Scientist: A tryptophan sits among leucines and charged residues on a helical face of Skp, a chaperone from an unclassified Buttiauxella. That face is our site, and the binder is a nanobody, numbered sequentially along the chain.

The target sequence is MNKRTVLPLMAVLLGSMLISGCNDSPANKPKIRFVDIDRVLKESGLAEQKTSHLKAVHESLLLGAEKAKANYNTLSKDKRQQAMAADAQMLNMQWRAEQQTANQLVLKAVKESAENWMKSGDVAAILPMQSALAVAAEGDITTDIAAQLKNKKVVFNELPQMTLKSDTVDVKKEPKKAK

The starting nanobody is QVQLVESGGGLVQAGDSLRLSCAASGRGFSSYSMGWFRQALGKEREFVAVIVGELGTTYYTDSVKGRFTISRDNAKNTVYLQMNSLKPEDTAVYYCARTGEGDTVVVPYYGKYSYWGQGTQVTVSS

Predicted starting complex, target first:
């Protein structure tokens, strides 16, 4: 009966209770914070910077398109249609790339601001607001991040200089229409 | 499903004004480029005007600059073409068009418009 009632087992359980008395309390859990990225972009002025840049990009692409347009009337109907389609494909691809790059640059600024915000605290992660069904007020750092970015100036790429192939190409070697 | 419905065409005299409307279905209306094109009898369809997606900038073919104005009402999902000082050479079927998903450049002779209305006739007598 003495080994079954097990004073050594009670000593082991007491040792386990002493270990559980360490400072690994739930109060030291990592903190999570949330950011509404769209609100940050609007409130910081980054959305306006991106829009202004993209307007200038779009105007540059249209200037290139207008230069190419002057050459279309020198082409036969079939070659004109092929040149217009090829030019449209190039312009669409460039515009998509410019929009993507501009978006990536403003999002990079937001990410860097969030990373800097984390350095001052006990925060394990910052998540987009849309990932949560509900967020307590202290979990929402949108205004703080927007304030950090208020004076940030994003450096966008140089405006594209578009010389389309139809502007300089021998009529015998027009690009094929792409779809 | 995207549907475009033009209205406001008719018979007018040279010098008159007319306003075309194009009601669009679907969400994200303000993020797409919307354009007006026209096709006169026996001619190729030609660009008239565009309002660019989120940018909101507008562009016009040379023959209508200063006379026509494109605008939109995002609350009504509607684009307008105000046509002033109409000339007989403006006589055509006018089409509303919208860019598709992922289409990004709206240059009239280069842009890809995936959705078209049925057209509305504008006739300008001398």
């Amino acid at each position: 009966m003495n080994k079954r009632t097990v004073l050594p087992l009670m000593a082991v359980l007491l040792g386990s209770m002493l270990i559980s008395g360490c400072n690994d309390s739930p109060a030291n859990k990592p903190k999570i914070r949330f950011v509404d990225i769209d609100r940050v972009l609007k409130e910081s002025g980054l959305a306006e910077q991106k829009t202004s840049h993209l307007k200038a990009v779009h105007e540059s692409l249209l200037l290139g398109a207008e230069k190419a347009k002057a050459n279309y009337n020198t082409l036969s109907k079939d070659k004109r249609q092929q040149a217009m389609a090829a030019d449209a494909q190039m312009l669409n691809m460039q515009w998509r790339a410019e929009q993507q790059t501009a978006n990536q640059l403003v999002l990079k600024a937001v990410k860097e601001s969030a990373e800097n915000w984390m350095k001052s605290g006990d925060v394990a992660a910052i998540l987009p607001m849309q990932s949560a069904l509900a967020v307590a007020a202290e979990g929402d750092i949108t205004t703080d991040i927007a304030a950090q970015l208020k004076n940030k100036k994003v450096v966008f790429n140089e405006l594209p200089q578009m010389t389309l192939k139809s502007d300089t190409v021998d009529v015998k070697k027009e690009p094929k229409k792409a779809k | 499903q995207v549907q475009l419905v033009e209205s406001g065409g008719g018979l007018v005299q040279a010098g008159d004004s007319l306003r075309l409307s194009c009601a669009a279905s679907g969400r994200g209306f303000s993020s797409y480029s919307m354009g007006w094109f026209r096709q006169a009898l026996g001619k190729e369809r030609e660009f008239v005007a565009v309002i660019v997606g989120e940018l909101g900038t507008t562009y016009y073919t040379d023959s209508v600059k200063g006379r026509f104005t494109i605008s939109r009402d995002n609350a009504k999902n509607t684009v307008y073409l105000q046509m002033n000082s109409l000339k007989p050479e403006d006589t055509a079927v006018y089409y509303c068009a919208r860019t598709g998903e992922g289409d990004t450049v709206v240059v009239p002779y280069y842009g890809k418009y995936s959705y078209w209305g049925q057209g509305t006739q504008v006739t300008v007598s001398s």

Colleague: That tryptophan is Skp's W95. All structures and outcomes here are computed, so real binding may differ.

Scientist: In the binder's CDR3, T104 rests on Skp's W95 and R96, while Y109 hydrogen-bonds to E66 and touches K69. Are T104→L and Y109→V tolerated without loss of affinity?

Colleague: Yes, predicted affinity is about unchanged. The binder shifts, and L104 meets Skp's H58, L61, N92 and W95, but V109 has no steady partner. Gains and losses may cancel, and the starting design stays.

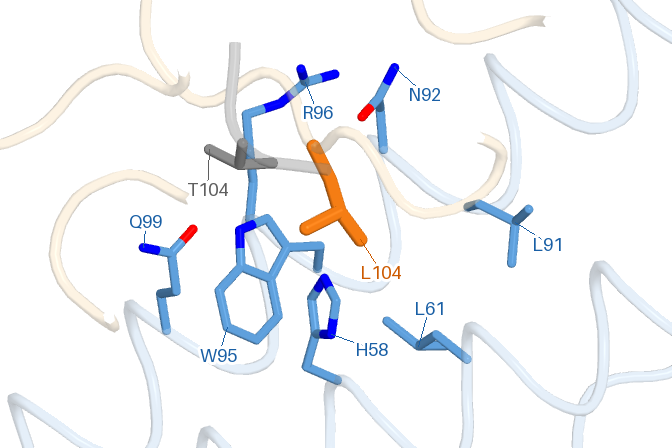
T104→L near Skp's H58, L61, N92 and W95, with the old side chain gray, the new one orange and target residues blue. Each close-up shows one of several predicted models, with close polar atoms joined by dashes; the text follows the consensus of the predictions, so the two can differ.

Scientist: L55 in CDR2 lies against Skp's L54, K55, H58 and W95, and D103 in CDR3 forms a salt bridge with R96. Is L55→Q with D103→F an upgrade?

Colleague: No, a predicted downgrade. No reliable binding position emerges, so contacts cannot explain it.

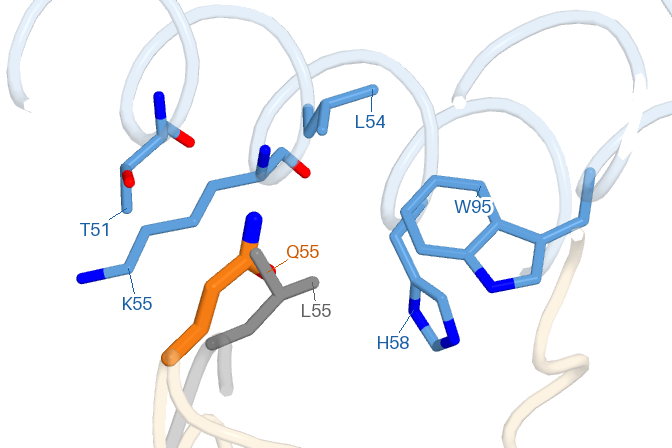
L55→Q laid onto the earlier pose, near Skp's L54, K55, H58 and W95.

Scientist: The binder's T57 touches Skp's K55, and P108 has no steady contact. What is the net effect of T57→L and P108→Y?

Colleague: A large predicted gain, and both changes carry forward. The binder shifts, L57 covers K55 and H58, and Y108 spreads over L62, E66, K69 and M84, hydrogen-bonding to A65's backbone. Both larger side chains probably help bury more surface.

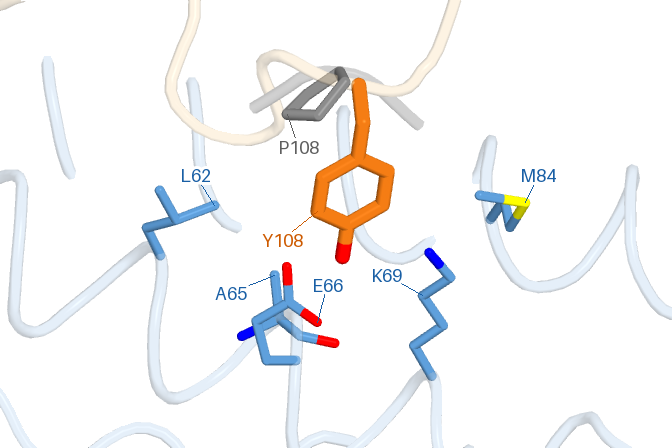
P108→Y beside Skp's L62, A65, E66, K69 and M84.

Scientist: In the best design so far, V106 touches Skp's A65, A88 and L91, Y110 hydrogen-bonds to Q81, and K112 touches A88. Are V106→M, Y110→E and K112→E neutral together?

Colleague: No, they are predicted to be beneficial, and all are kept. M106 reaches Y72 and D87 besides A88 and L91, and E112 hydrogen-bonds to N92, while E110 loses contact. Methionine's reach and the new bond plausibly outweigh that loss.

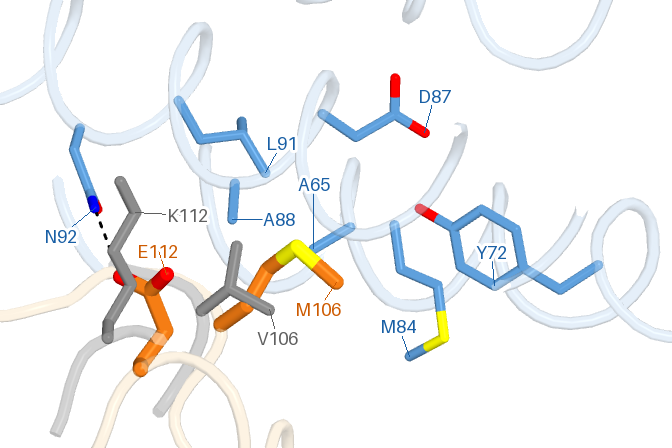
V106→M and K112→E near Skp's Y72, D87, A88, L91 and N92.

Scientist: The binder's D103 now touches and hydrogen-bonds to Skp's W95, and V107 touches L62. Say what D103→N with V107→R does to the interaction.

Colleague: It loosens the modelled interaction. R107 gains a salt bridge with E66, but N103 loses the hydrogen bond, as does the binder's V105 backbone with Skp's N92. The new charge pair apparently cannot compensate.

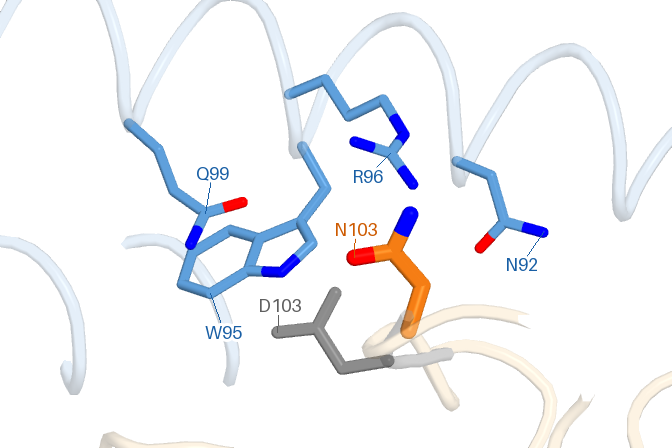
D103→N near Skp's N92, W95 and R96.

Scientist: The binder's E101 grazes Skp's R96, Y109 lies on M84, A85 and A88, and G102 and G111 lack steady contacts. Would E101→D, G102→A, Y109→E and G111→L be considered affinity-maturing?

Colleague: Yes, predicted affinity matures, and all four are kept. D101 and the unchanged D103 form salt bridges with R96, and E109 forms one with K69 despite the like charge of nearby E66. L111 meets M84, while A102 stays free. Better charge pairing is a likely contributor.

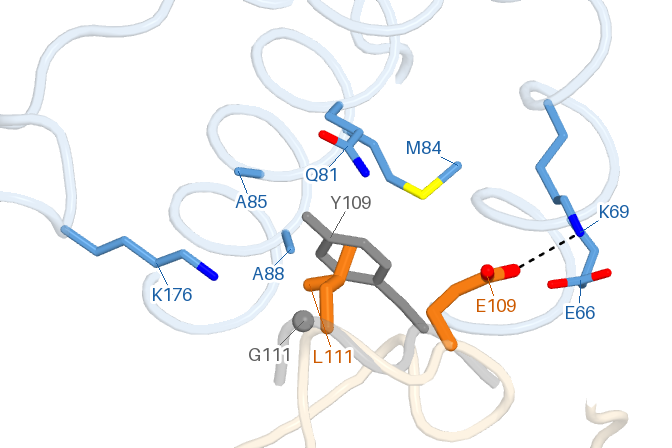
Y109→E and G111→L near Skp's E66, K69 and M84.

Scientist: The binder's L55 touches Skp's L54, K55 and W95, and L57 touches K55, H58 and E59. V105 nestles among L61, L62, L91 and W95, its backbone bonded to N92. Are L55→I, L57→N and V105→I tolerated?

Colleague: Yes, with predicted affinity about level, so the best design so far stays. Both isoleucines keep the old contacts and add H58, perhaps offsetting the narrower reach of N57, which touches K55 and bonds to its backbone.

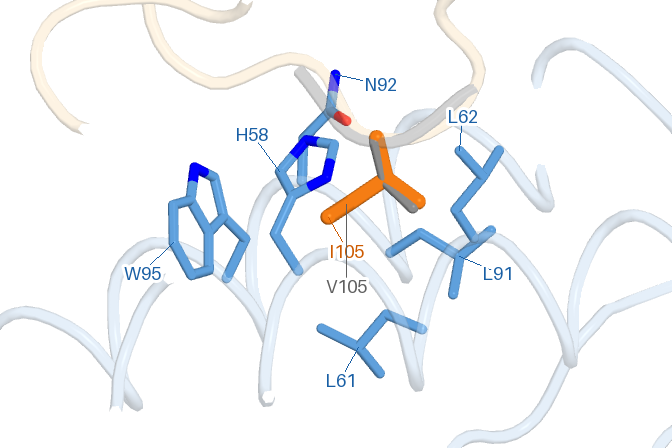
V105→I among Skp's H58, L61, L62, L91 and W95.

Scientist: Take the same L57, along Skp's K55, H58 and E59, and V105, in its hydrophobic pocket. Is L57→N with V105→T an upgrade?

Colleague: No, a large predicted downgrade, with no dependable placement. N57 is tolerated alongside the two isoleucines, so suspicion falls on threonine, whose hydroxyl would be costly to bury among leucines.

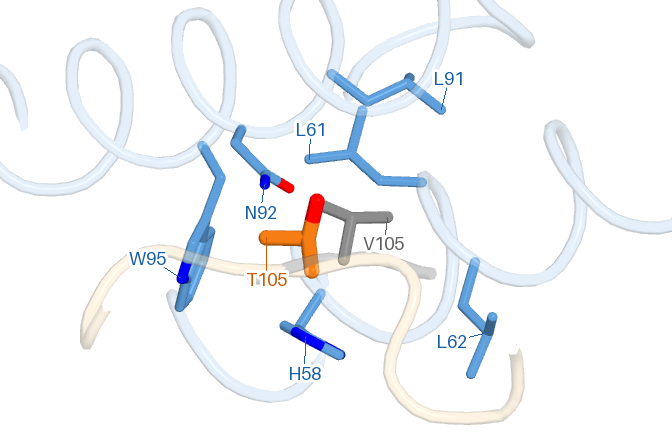
V105→T laid onto the earlier pose, near Skp's L61, L62, L91 and W95.

Scientist: The binder's Y59 lies on Skp's H58, E59 and L62, hydrogen-bonding to H58 and the E59 backbone. What is the net effect of Y59→H plus V105→L in the pocket?

Colleague: A large predicted loss. L105 keeps the pocket contacts, but H59 holds only H58, and the binder's D101 loses its bridge to R96. Histidine may be too short, or leucine's shape may displace the loop.

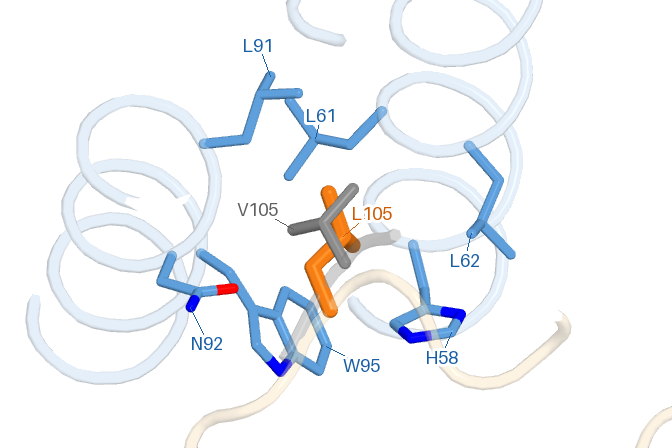
V105→L among Skp's H58, L61, L62, L91 and W95.

Scientist: The binder's T104 bonds to Skp's H58 through the backbone, E109 pairs with K69, and both E109 and L111 touch M84. Are T104→K, E109→Y and L111→V neutral?

Colleague: No, they are detrimental in the prediction. K104 keeps the backbone bond, Y109 hydrogen-bonds to E66, and V111 moves to A85. Losing the K69 salt bridge may be part of the cost.

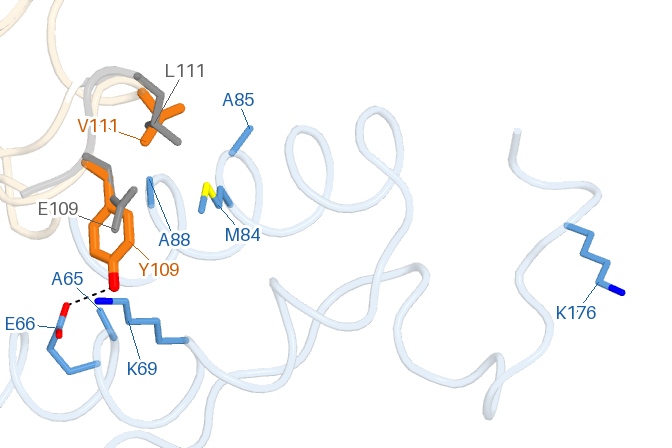
E109→Y and L111→V near Skp's E66, K69, M84 and A85.

Scientist: The binder's V52 and L57 both touch Skp's H58, V105 fills the pocket, and L111 touches M84. Say what V52→Y, L57→M, V105→A and L111→W do.

Colleague: They greatly loosen the predicted interaction. Y52 hydrogen-bonds to H58, M57 loses E59, and W111 moves to A88. A105 reaches none of the three leucines, so an underfilled pocket is a plausible cause.

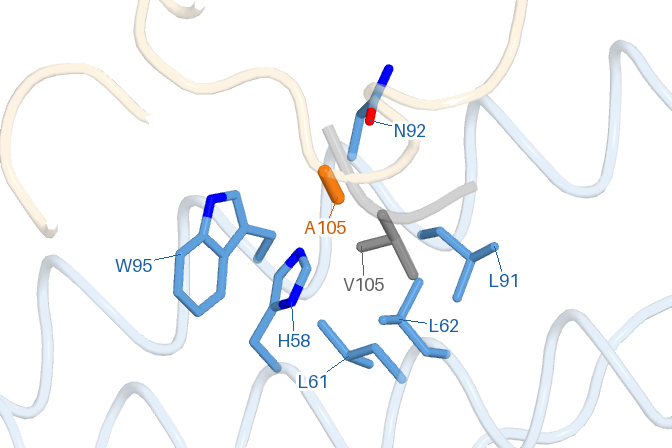
V105→A near Skp's L61, L62, L91, N92 and W95.

Scientist: The binder's Y59 spans Skp's H58, E59 and L62, and M106 lies on M84, A88 and L91. Would Y59→D with M106→G mature affinity?

Colleague: No, predicted affinity erodes sharply. The binder docks differently, with D59 by M84 and G106 making no steady contact. Removing two large side chains probably leaves too little to hold the earlier arrangement.

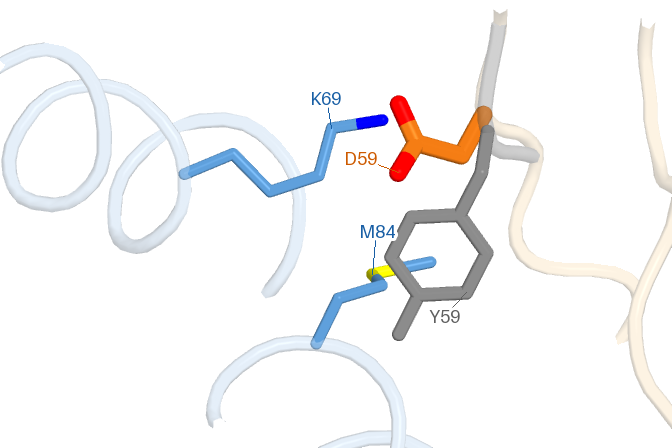
Y59→D near Skp's K69 and M84, with the old binder laid onto the new pose.

Scientist: The binder's V105 sits in the pocket, Y108 covers Skp's L62 and E66, and E109 pairs with K69. Are V105→I, Y108→G and E109→Y tolerated?

Colleague: No, predicted affinity is lost. I105 still fits, but G108 loses contact and Y109 touches only M84. Since I105 is tolerated in another variant, the missing ring and salt bridge are likelier causes.

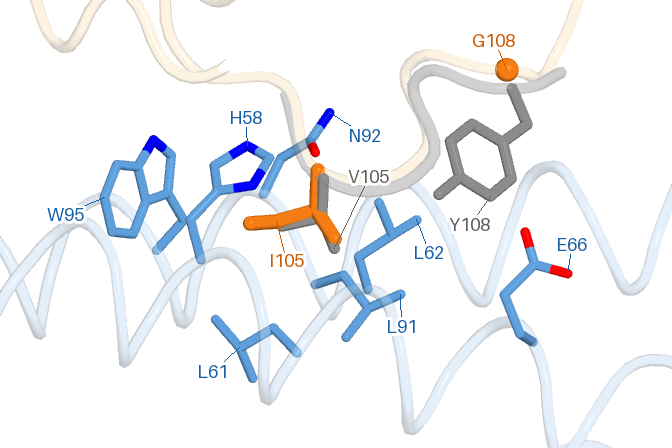
V105→I and Y108→G near Skp's L61, L62, E66 and W95.

Scientist: The binder's L55 touches Skp's L54, K55 and W95, D101 and D103 pair with R96, and D103 also hydrogen-bonds to Q99. Is L55→Q with D101→S and D103→Y an upgrade?

Colleague: No, more of a predicted sidegrade, and it is not kept. Q55 hydrogen-bonds to Q99, S101 just brushes N92, and Y103 lies across N92, W95, R96 and Q99. Broader packing seems able to replace the salt bridges.

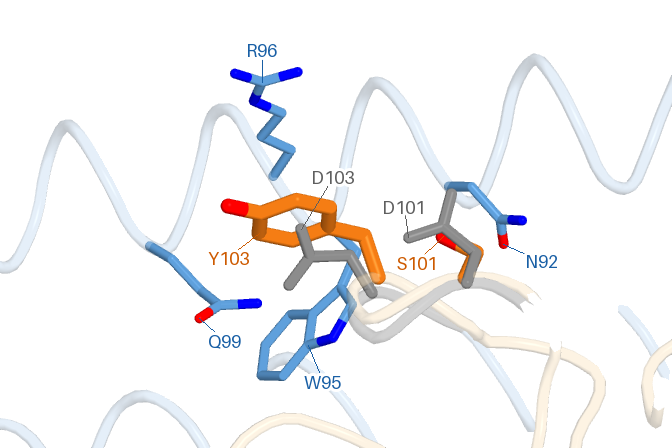
D103→Y and D101→S near Skp's N92, W95, R96 and Q99.

Scientist: The binder's D101 pairs with Skp's R96, V105 occupies the pocket, and E112 bonds to N92. What is the net effect of D101→Q, V105→Q and E112→T?

Colleague: A large predicted loss, with a different docking arrangement. Q105 moves toward A65, Y72 and A88, Q101 skims E66 and K69, and T112 bonds to H58. The pocket may again disfavor a polar side chain.

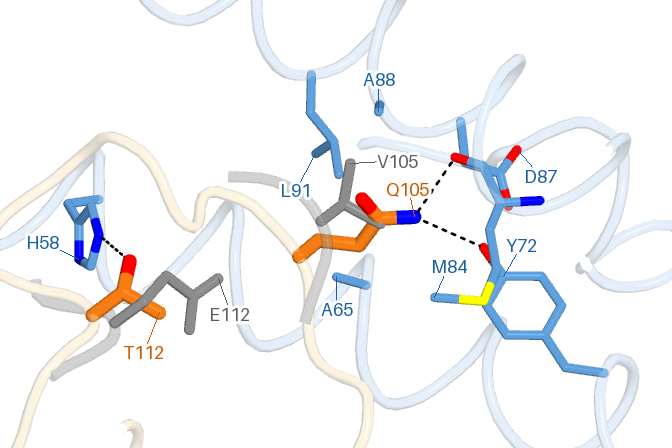
V105→Q and E112→T near Skp's H58, Y72, A88 and L91, with the old binder laid onto the new pose.

Scientist: The binder's Y59 hydrogen-bonds to Skp's H58 and E59, Y108 covers L62 and E66, and E112 bonds to N92. Are Y59→F, Y108→P and E112→D neutral?

Colleague: No, they are predicted to be strongly detrimental. No trustworthy pose emerges, so the cause is uncertain, though a hydroxyl, a ring and some reach are all removed.

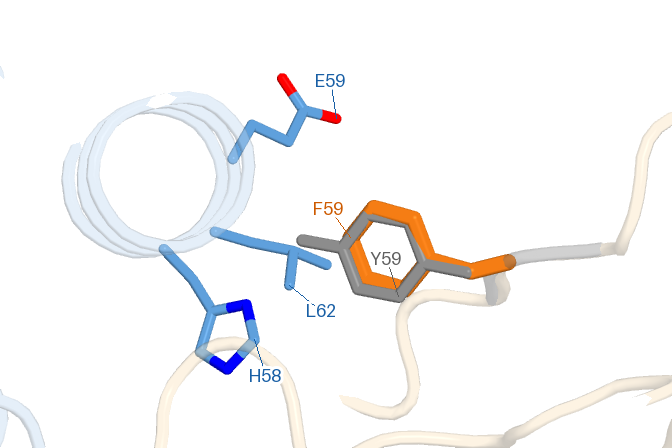
Y59→F laid onto the earlier pose, near Skp's H58, E59 and L62.

Scientist: Which design is best overall?

Colleague: The one carrying T57→L, E101→D, G102→A, V106→M, P108→Y, Y109→E, Y110→E, G111→L and K112→E. It is predicted to bind far better than the start, with a confidently modelled interface.

Its sequence is QVQLVESGGGLVQAGDSLRLSCAASGRGFSSYSMGWFRQALGKEREFVAVIVGELGLTYYTDSVKGRFTISRDNAKNTVYLQMNSLKPEDTAVYYCARTGDADTVMVYEELEYSYWGQGTQVTVSS

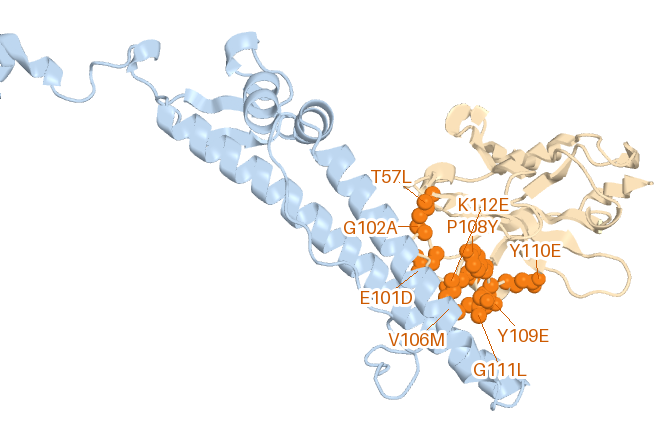
The final complex, with Skp pale blue, the nanobody pale orange and side chains that differ from the start as orange spheres.

Scientist: What does this target want from a binder?

Colleague: The changes come in groups, so single positions are inferences. The predictions favor valine or isoleucine at binder position 105, between Skp's L61, L62, L91 and W95. Around it they favor tyrosine at 59 against H58 and E59, tyrosine at 108 over L62 and E66, and hydrophobic side chains at 57, 106 and 111. At the edges they favor acids at 101 and 103 facing R96, at 109 facing K69 and at 112 facing N92, although R96 also accepts tyrosine packing. They disfavor polar or tiny residues at 105, replacing either tyrosine, and giving up E109.